A phenylalanine in a loop near the start of the chain, with an arginine close by, marks our site on the bacterial toxin RelE. The binder is a nanobody, numbered sequentially along its chain rather than by an antibody scheme. Every structure and every change in binding described here is computed, not measured.

Target: MPRFKKRGLEFLGSSLKDLKALPMKVKRQVGFDLDMVQGGEVPTSAKKMKGISGVVELIELYNKDTYRAVYVTNIGDLVYVLHCFKKKSKSGIKTPKEDIDLIRQRLRLARELSKKKETTP

Starting nanobody: EVQLVESGGGVVQPGGSLRLSCAASGSIDLVTRMAWYRQAPGKQRELVALINWAGRTESADSVKGRFTISRVNAKDTVYLQMNSLRPEDTALYYCYMKVLRDRVRKDYWGQGTLVTVSS

A model of the two together, with the target as the first chain:
């Protein structure tokens, strides 16, 4: 059977700039993982984001720090990257409220962008 | 350990409908791929339909237009809506999931639910 068509990748807000500011090894691994996502696969670094339905976080460990890239794919034909950030050790296991709020805001934007694209064709 | 619980099988007349469901339980990061397979007596197990995390699907030609696979990611649950059932759809239907846990992918199978289509 033929493979699914590779999806486009859209970075919302400052998410691309934020990704580019991460350590080189993290950027490369996130880039590789996002390429897998575009092809219809789910990287082993992936985990469902608790409390936000449909959202997946890619979790990368580097030099005892945790880095996150957050995306959604079950909205239209695009992969939307919602947020990329370093999880500071002071915040413990939980994602900081500021990052959660930003992810929720950009998820709403992704849904609106997907609706406009569907109604246009 | 991860367990798959199937339900929805039964006996129906030709032209009838059934809805199969299968839910994963246990410690799961997410289910990357879900599918339904079936095995009729004396035949090899065959893919019926599959659905990836993003909701894209593929189905066997023999069931296109009649069967629809869907999933609810929040519940780690897959469904198969079977319409316009025919005697040749009679089989043991197996749920399949590729589960991601602690950065490791593993395949899991249900024990099967029997669908019988006869008058």
């Amino acid at each position: 059977m033929p493979r699914f068509k590779k999806r486009g990748l859209e970075f919302l807000g400052s998410s691309l700039k934020d990704l580019k500011a991460l350590p080189m090894k993290v950027k490369r691994q996130v880039g590789f993982d996002l390429d897998m996502v575009q092809g219809g696969e789910v990287p082993t670094s992936a985990k469902k984001m608790k409390g936000i339905s449909g959202v997946v976080e890619l979790i990368e460990l580097y030099n005892k720090d945790t880095y996150r890239a957050v995306y959604v794919t079950n909205i239209g034909d695009l992969v939307y990257v919602l947020h990329c950030f370093k999880k500071k050790s002071k915040s413990g296991i939980k994602t900081p409220k500021e990052d959660i709020d930003l992810i929720r805001q950009r998820l709403r934007l992704a849904r609106e962008l997907s609706k406009k694209k569907e109604t246009t064709p | 350990e991860v367990q798959l619980v199937e339900s929805g099988g039964g006996v129906v007349q030709p032209g009838g409908s059934l809805r199969l469901s299968c839910a994963a339980s246990g410690s799961i990061d997410l289910v990357t791929r879900m599918a339904w397979y079936r095995q009729a007596p004396g035949k090899q197990r065959e893919l019926v339909a599959l659905i990836n995390w993003a909701g894209r699907t593929e189905s066997a030609d023999s069931v296109k237009g009649r069967f629809t696979i869907s999933r609810v990611n929040a519940k780690d649950t897959v469904y198969l809506q079977m319409n316009s059932l025919r005697p040749e759809d009679t089989a043991l239907y197996y749920c399949y999931m590729k589960v991601l846990r602690d950065r490791v992918r593993k395949d899991y199978w249900g024990q099967g639910t029997l669908v019988t289509v006869s008058s």

The nanobody's CDR2 meets that phenylalanine, Phe4. CDR1 lies against the target's Val42, Lys47 and Lys48, and CDR3 against its Thr44. Each candidate is built on and compared with the baseline, the best design so far.

## Two leucines

The binder's Leu30 touches the target's Val42, Ala46 and Lys48, while Leu100 in CDR3 touches Thr44 and Ala46. What does L30I+L100T do?

It scores far above the start and becomes the baseline. Ile30 keeps the leucine's partners and adds the target's Val56, while Thr100 retains only Thr44. The branched isoleucine may fit this hydrophobic patch better, though the substitutions are not tested separately.

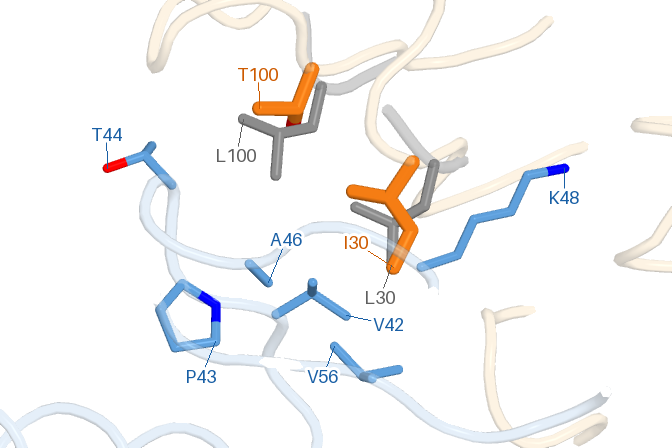
L30I+L100T near the target's Val42, Thr44 and Val56, with old side chains gray, new ones orange and target residues blue. In every panel, a dashed line is a polar contact in that particular model; the text follows the consensus of the predictions, so the two can differ.

## Three charged residues

In this baseline, the binder's Arg33 has no stable partner, Arg56 sits near the target's like-charged Arg7, and Glu58 touches Met1. How does R33Y+R56E+E58F fare?

It is expected to enhance affinity, and all three substitutions carry forward. Tyr33 meets the target's Met1 and hydrogen-bonds to Glu41, Glu56 touches Phe4 and forms a salt bridge with Arg7, and Phe58 rests on Pro2. The binder's Leu50 also gains Met1, Pro2 and Phe4. Turning repulsion into attraction plausibly contributes, as does the added packing.

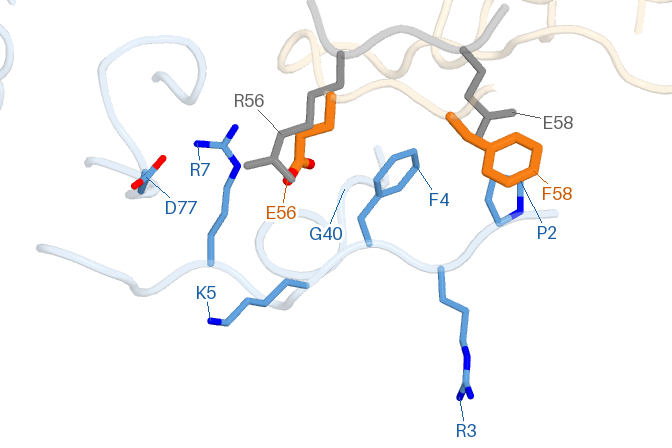
R56E+E58F beside the target's Pro2, Phe4 and Arg7.

## Tryptophan to tyrosine

The binder's Trp53 lies against the target's Val42, Lys48 and Val56. Its Arg105 touches Thr44 and hydrogen-bonds to the Val42 backbone. Does W53Y+R105Q matter?

The ranking is about level, so the baseline stays. Tyr53 keeps both valines but loses Lys48, and Gln105 reproduces the arginine's contacts, suggesting that they need no positive charge.

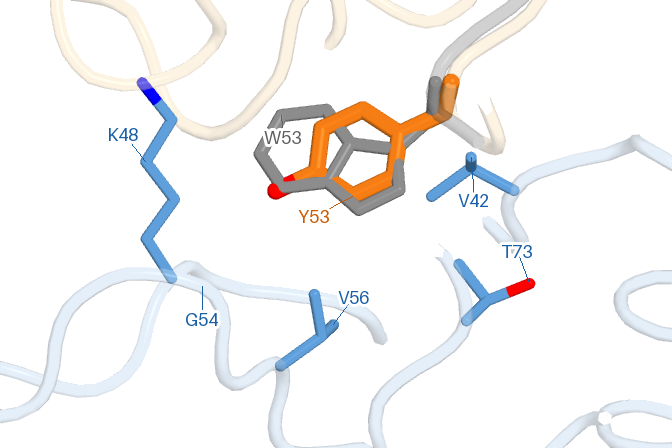
W53Y among the target's Val42, Lys48 and Val56.

## Larger side chains in CDR2

What about L50F+A54L, where the binder's Leu50 covers the target's Met1, Pro2 and Phe4, and Ala54 touches Thr73?

This candidate ranks far worse. Phe50 keeps the same partners and Leu54 adds the target's Arg7 and Gly40, but the binder's Tyr33 loses Glu41 and Asn52 loses Phe4. The extra bulk may displace its neighbours.

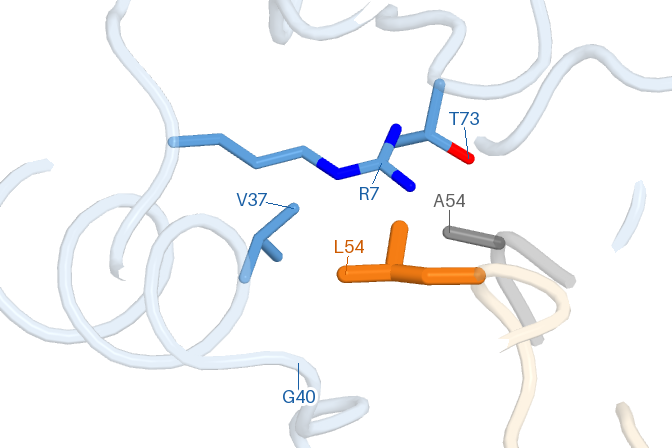
A54L near the target's Arg7, Gly40 and Thr73.

## Proline, histidine and aspartate

The binder's Asp29 touches the target's Lys47, Tyr33 meets Met1 and Glu41, and Asn52 lies on Phe4. What follows from D29P+Y33H+N52D?

A much poorer predicted binder results, with no reliable placement on the target. Proline may constrain CDR1, or a charge may sit badly against the phenylalanine, but there are no contacts to tell us.

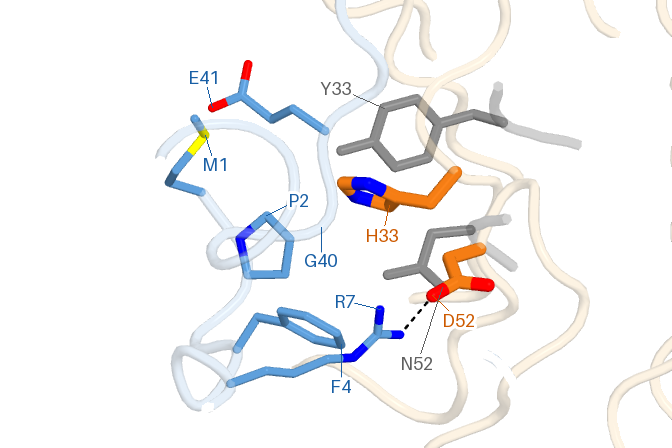
Y33H+N52D near the target's Met1, Phe4 and Glu41.

## Serine and glutamine

Consider the binder's Thr32, on the target's Val42, and Arg105, touching Thr44 and bonded to the Val42 backbone. Where does T32S+R105Q land?

It scores above the baseline and replaces it. Ser32 and Gln105 keep their predecessors' contacts, which leaves the gain unexplained. R105Q also appears in the level result with W53Y, but neither candidate isolates its effect.

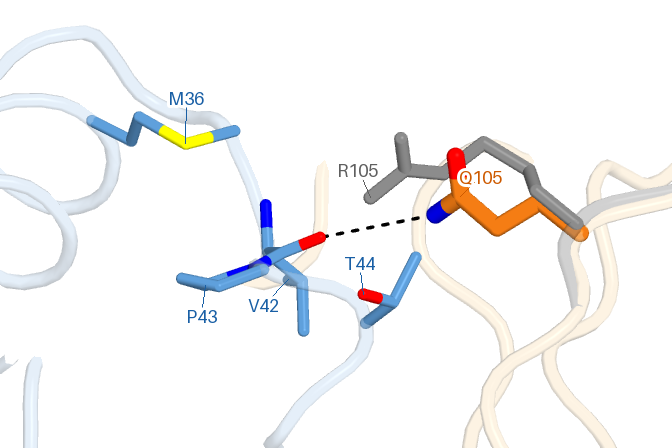
R105Q beside the target's Val42 and Thr44.

## Glycine and alanine

The binder's Ile30 contacts the target's Val42, Ala46, Lys48 and Val56, and Leu50 covers Met1, Pro2 and Phe4. What happens with I30G+L50A?

The pair is expected to reduce affinity sharply, and the modelled complex becomes uncertain. Trimming both side chains probably removes hydrophobic packing from two patches at once.

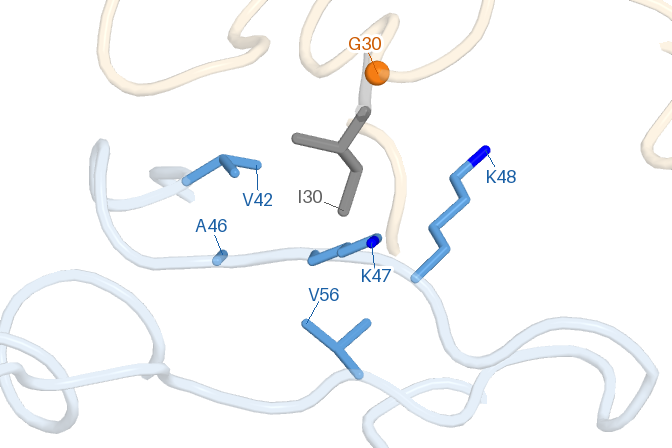
I30G by the target's Val42, Ala46, Lys48 and Val56.

## Two polar positions

How does S32W+E56L compare, given that the binder's Ser32 touches the target's Val42, while Glu56 touches Phe4 and pairs with Arg7?

It ranks much worse, without a dependable pose. Leucine cannot form the salt bridge, and tryptophan may be too large for the serine's place.

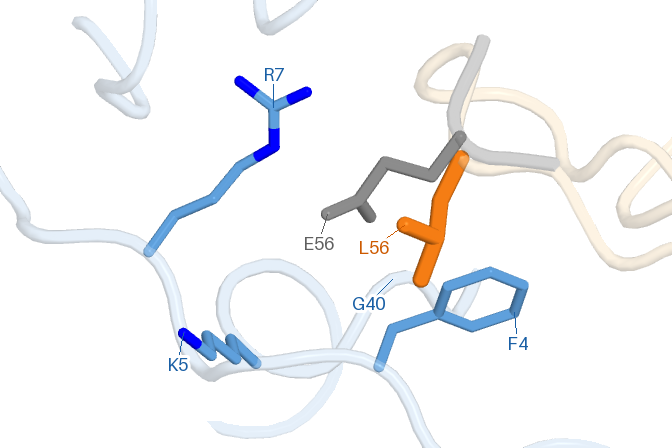
E56L, laid onto the baseline's pose, near the target's Phe4 and Arg7.

## Two acids and a ring

The binder's Asp29 meets the target's Lys47, Glu56 meets Phe4 and Arg7, and Phe58 meets Pro2. What should we expect of D29R+E56A+F58W?

It is expected to hurt considerably. Trp58 adds the target's Phe4, but Ala56 has no salt bridge. Arg29 trades Lys47 for a backbone hydrogen bond to Lys48, while the binder's framework Asn73 loses its own. Removing two acids likely suits this lysine- and arginine-bearing surface poorly.

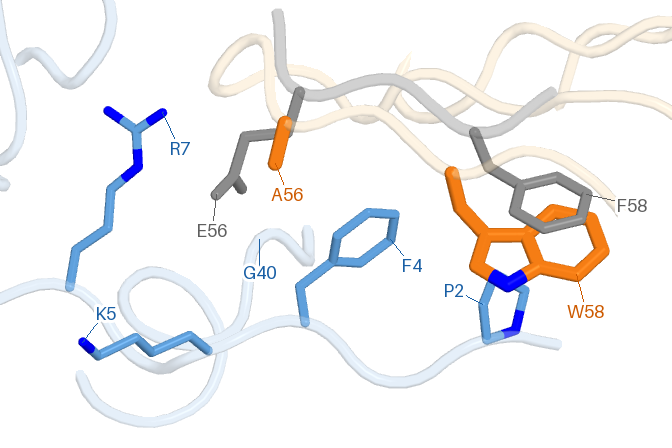
E56A+F58W near the target's Pro2, Phe4 and Arg7.

## Moving an aromatic ring

The binder's Ser32 and Trp53 share the target's Val42, with the tryptophan also reaching Lys48 and Val56. Is S32F+W53T a fair exchange?

The candidate scores far below the baseline and finds no convincing pose. Threonine probably cannot cover the valines as tryptophan or tyrosine does, and Phe32 may crowd the interface.

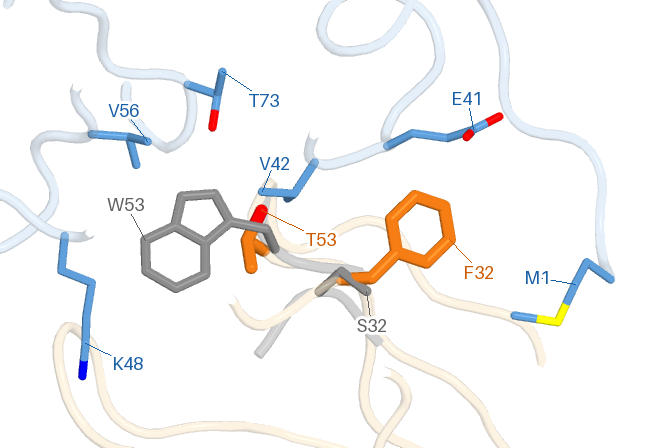
S32F+W53T, laid onto the baseline's pose, by the target's Val42, Lys48 and Val56.

## Valine and methionine

What does L50V+R103M bring? The binder's Leu50 lies on the target's Met1, Pro2 and Phe4, and Arg103 in CDR3 hydrogen-bonds to the Ile59 backbone.

Predicted binding is much poorer, and the placement is unresolved. Valine may fall short of the leucine's partners, and methionine's side chain cannot donate that hydrogen bond.

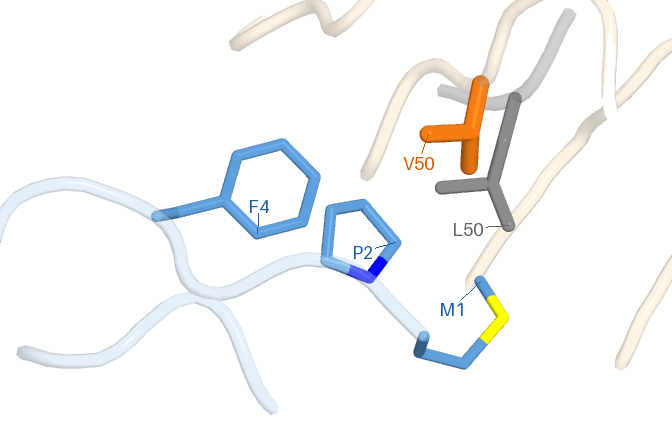
L50V near the target's Met1, Pro2 and Phe4.

## Relocating an acid

The binder's Ala54 touches the target's Thr73, and Glu56 contacts Phe4 and Arg7. How does shifting the charge with A54D+E56I turn out?

It ranks far worse. Yet Asp54 takes over the salt bridge to the target's Arg7 and hydrogen-bonds to Thr73, while Ile56 keeps Phe4. The contacts do not explain the drop, though the acid's position or the added size at 54 may matter.

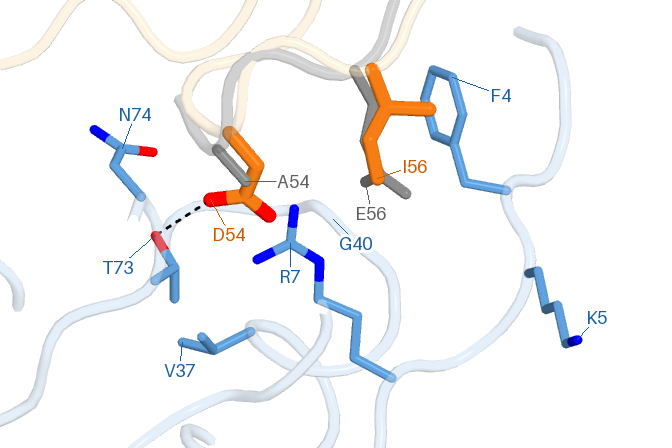
A54D+E56I near the target's Phe4, Arg7 and Thr73.

## Across CDR1 and CDR2

The binder's Asp29 touches the target's Lys47, Ser32 touches Val42, and Thr57 only grazes Phe4. What comes of D29E+S32Y+T57M?

A large reduction in affinity is expected, and no trustworthy pose emerges. This is another ring at position 32, so crowding is plausible, though the accompanying substitutions could also be responsible.

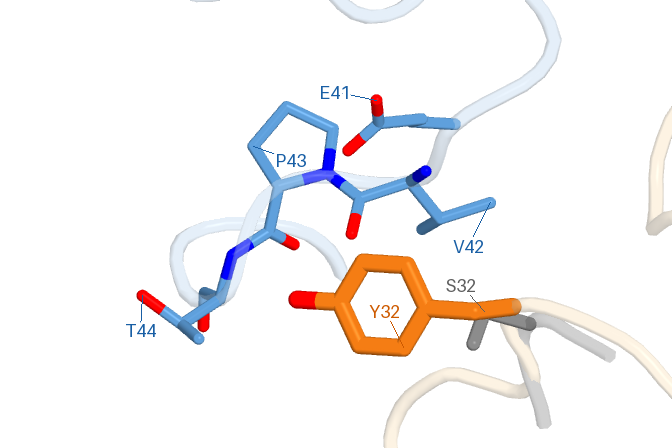
S32Y, laid onto the baseline's pose, near the target's Glu41 and Val42.

## Three nonpolar replacements

Where does N52F+W53M+Q105I rank? The binder's Asn52 meets the target's Phe4, Trp53 meets Val42, Lys48 and Val56, and Gln105 touches Thr44 and bonds to the Val42 backbone.

It ranks far worse, and its position on the target is doubtful. Isoleucine lacks the side-chain donor that arginine and glutamine share, and methionine lacks a ring's broad face; either could contribute, as could the bulk of Phe52.

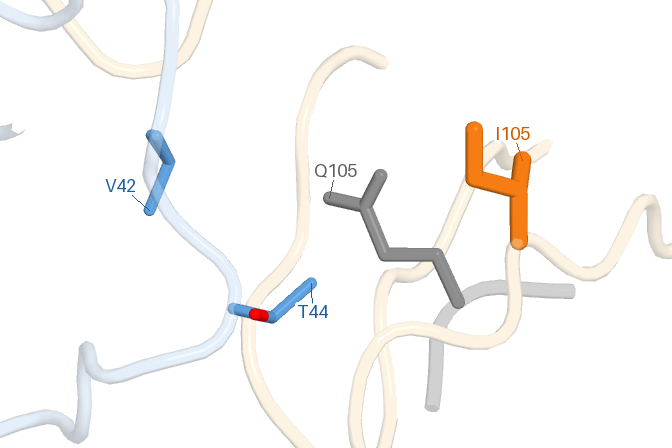
Q105I, laid onto the baseline's pose, beside the target's Val42 and Thr44.

## Around the target's phenylalanine

The binder's Asn52 and Glu56 both touch the target's Phe4, and the glutamate pairs with Arg7. What does N52Y+E56D change?

It scores far below the baseline, although Asp56 keeps both partners and Tyr52 adds the target's Gly40. The binder's Leu50 loses Met1, and its framework Asn73 and Asp76 lose their bonds to Lys48. A larger ring or a shorter acid may shift the whole nanobody.

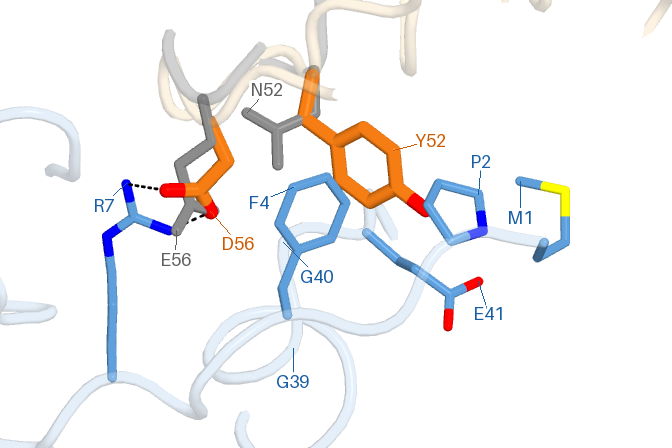
N52Y+E56D near the target's Phe4, Arg7 and Gly40.

## Modest increases in size

Take the binder's Asp29 on the target's Lys47, Ser32 on Val42 and Thr100 on Thr44. How does D29E+S32V+T100I do?

This is a far poorer predicted binder, with no settled pose. Valine is about the size of the earlier threonine at 32, so bulk there is an incomplete explanation. Positions 32 and 100 may prefer polar side chains.

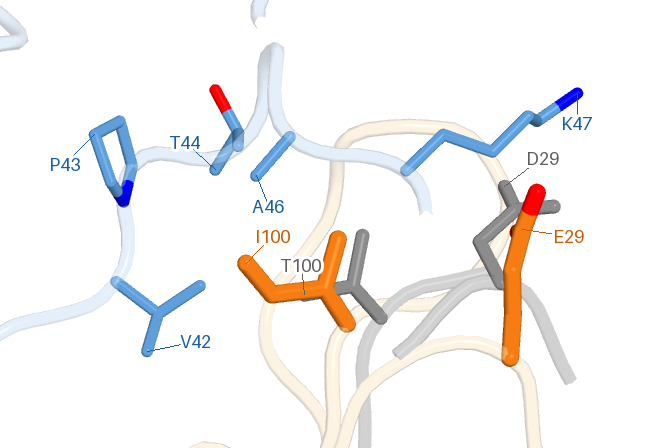
D29E+T100I near the target's Thr44, Ala46 and Lys47.

## Isoleucine and two tyrosines

The binder's Asn52 touches the target's Phe4, Ala54 touches Thr73, and Arg103 bonds to the Ile59 backbone. What is the effect of N52I+A54Y+R103Y?

The combination is expected to hurt greatly, and the model cannot place it with confidence. CDR2 may lack room for the extra bulk, and tyrosine may not reproduce the arginine's bond.

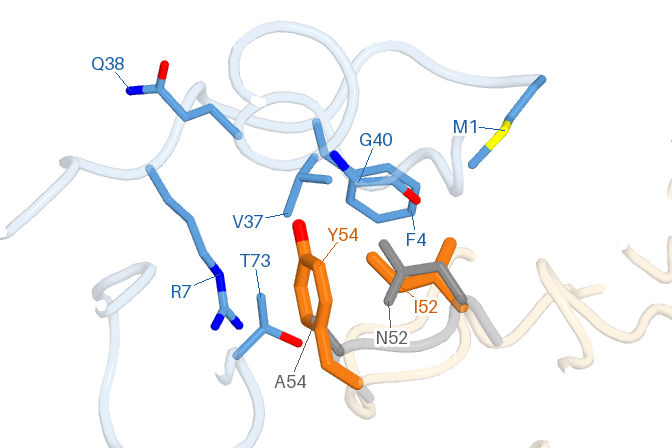
N52I+A54Y near the target's Phe4, Gly40 and Thr73.

## Leucine and asparagine

And A54L+R103N, which replaces the binder's alanine on the target's Thr73 and its arginine bonded to Ile59?

The candidate ranks much worse and lacks a reliable pose. Both Leu54 candidates fall far behind, consistent with limited room, but asparagine may also be too short to reach the target's backbone.

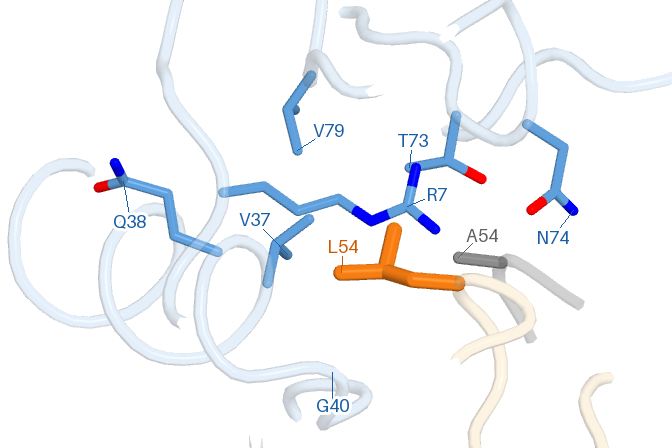
A54L near the target's Arg7, Gly40 and Thr73.

## Two conservative substitutions

The binder's Asp29 contacts the target's Lys47, and Thr57 just brushes Phe4. Does D29E+T57V move the ranking?

It scores below the baseline. Glu29 keeps the target's Lys47 and adds a hydrogen bond to the Lys48 backbone, while Val57 remains marginal. These contacts offer no reason for the decline.

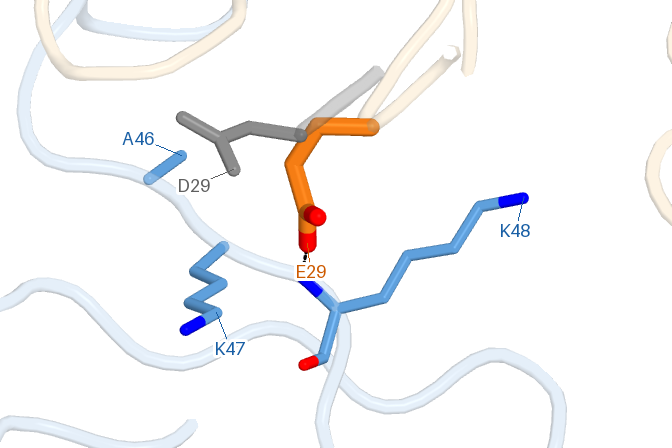
D29E beside the target's Lys47 and Lys48.

## What this target wants

The best design carries L30I+T32S+R33Y+R56E+E58F+L100T+R105Q. It ranks far better than the start, with a confidently predicted interface.

Final nanobody: EVQLVESGGGVVQPGGSLRLSCAASGSIDIVSYMAWYRQAPGKQRELVALINWAGETFSADSVKGRFTISRVNAKDTVYLQMNSLRPEDTALYYCYMKVTRDRVQKDYWGQGTLVTVSS

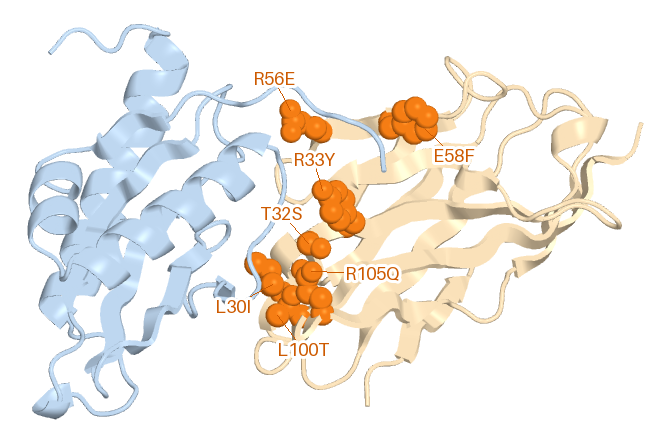
The final complex, with the target pale blue, the binder pale orange and side chains that differ from the start as orange spheres.

Because substitutions always come in groups, each positional preference is an inference. The predictions favor hydrophobic cover on two patches. The binder's Ile30 and an aromatic residue at 53 cover the target's Val42 and Val56, while its Tyr33, Leu50 and Phe58 gather around the target's Met1, Pro2 and Phe4.

Around these patches, they favor glutamate at binder position 56 facing the target's Arg7, and aspartate at 29 beside Lys47. The framework's Asn73 and Asp76 hold the target's Lys48. In CDR3, the preference is for Thr100 on the target's Thr44, with side-chain donors to the target's backbone: Arg103 to Ile59, and glutamine or arginine at 105 to Val42.

They also favor keeping the binder's Ser32, Asn52 and Ala54 small. Avoid adding bulk there, trimming the hydrophobic side chains at 30, 50 and 53, or removing the acid at 56. Extra contacts alone are a poor guide, since several candidates gain them and still rank worse.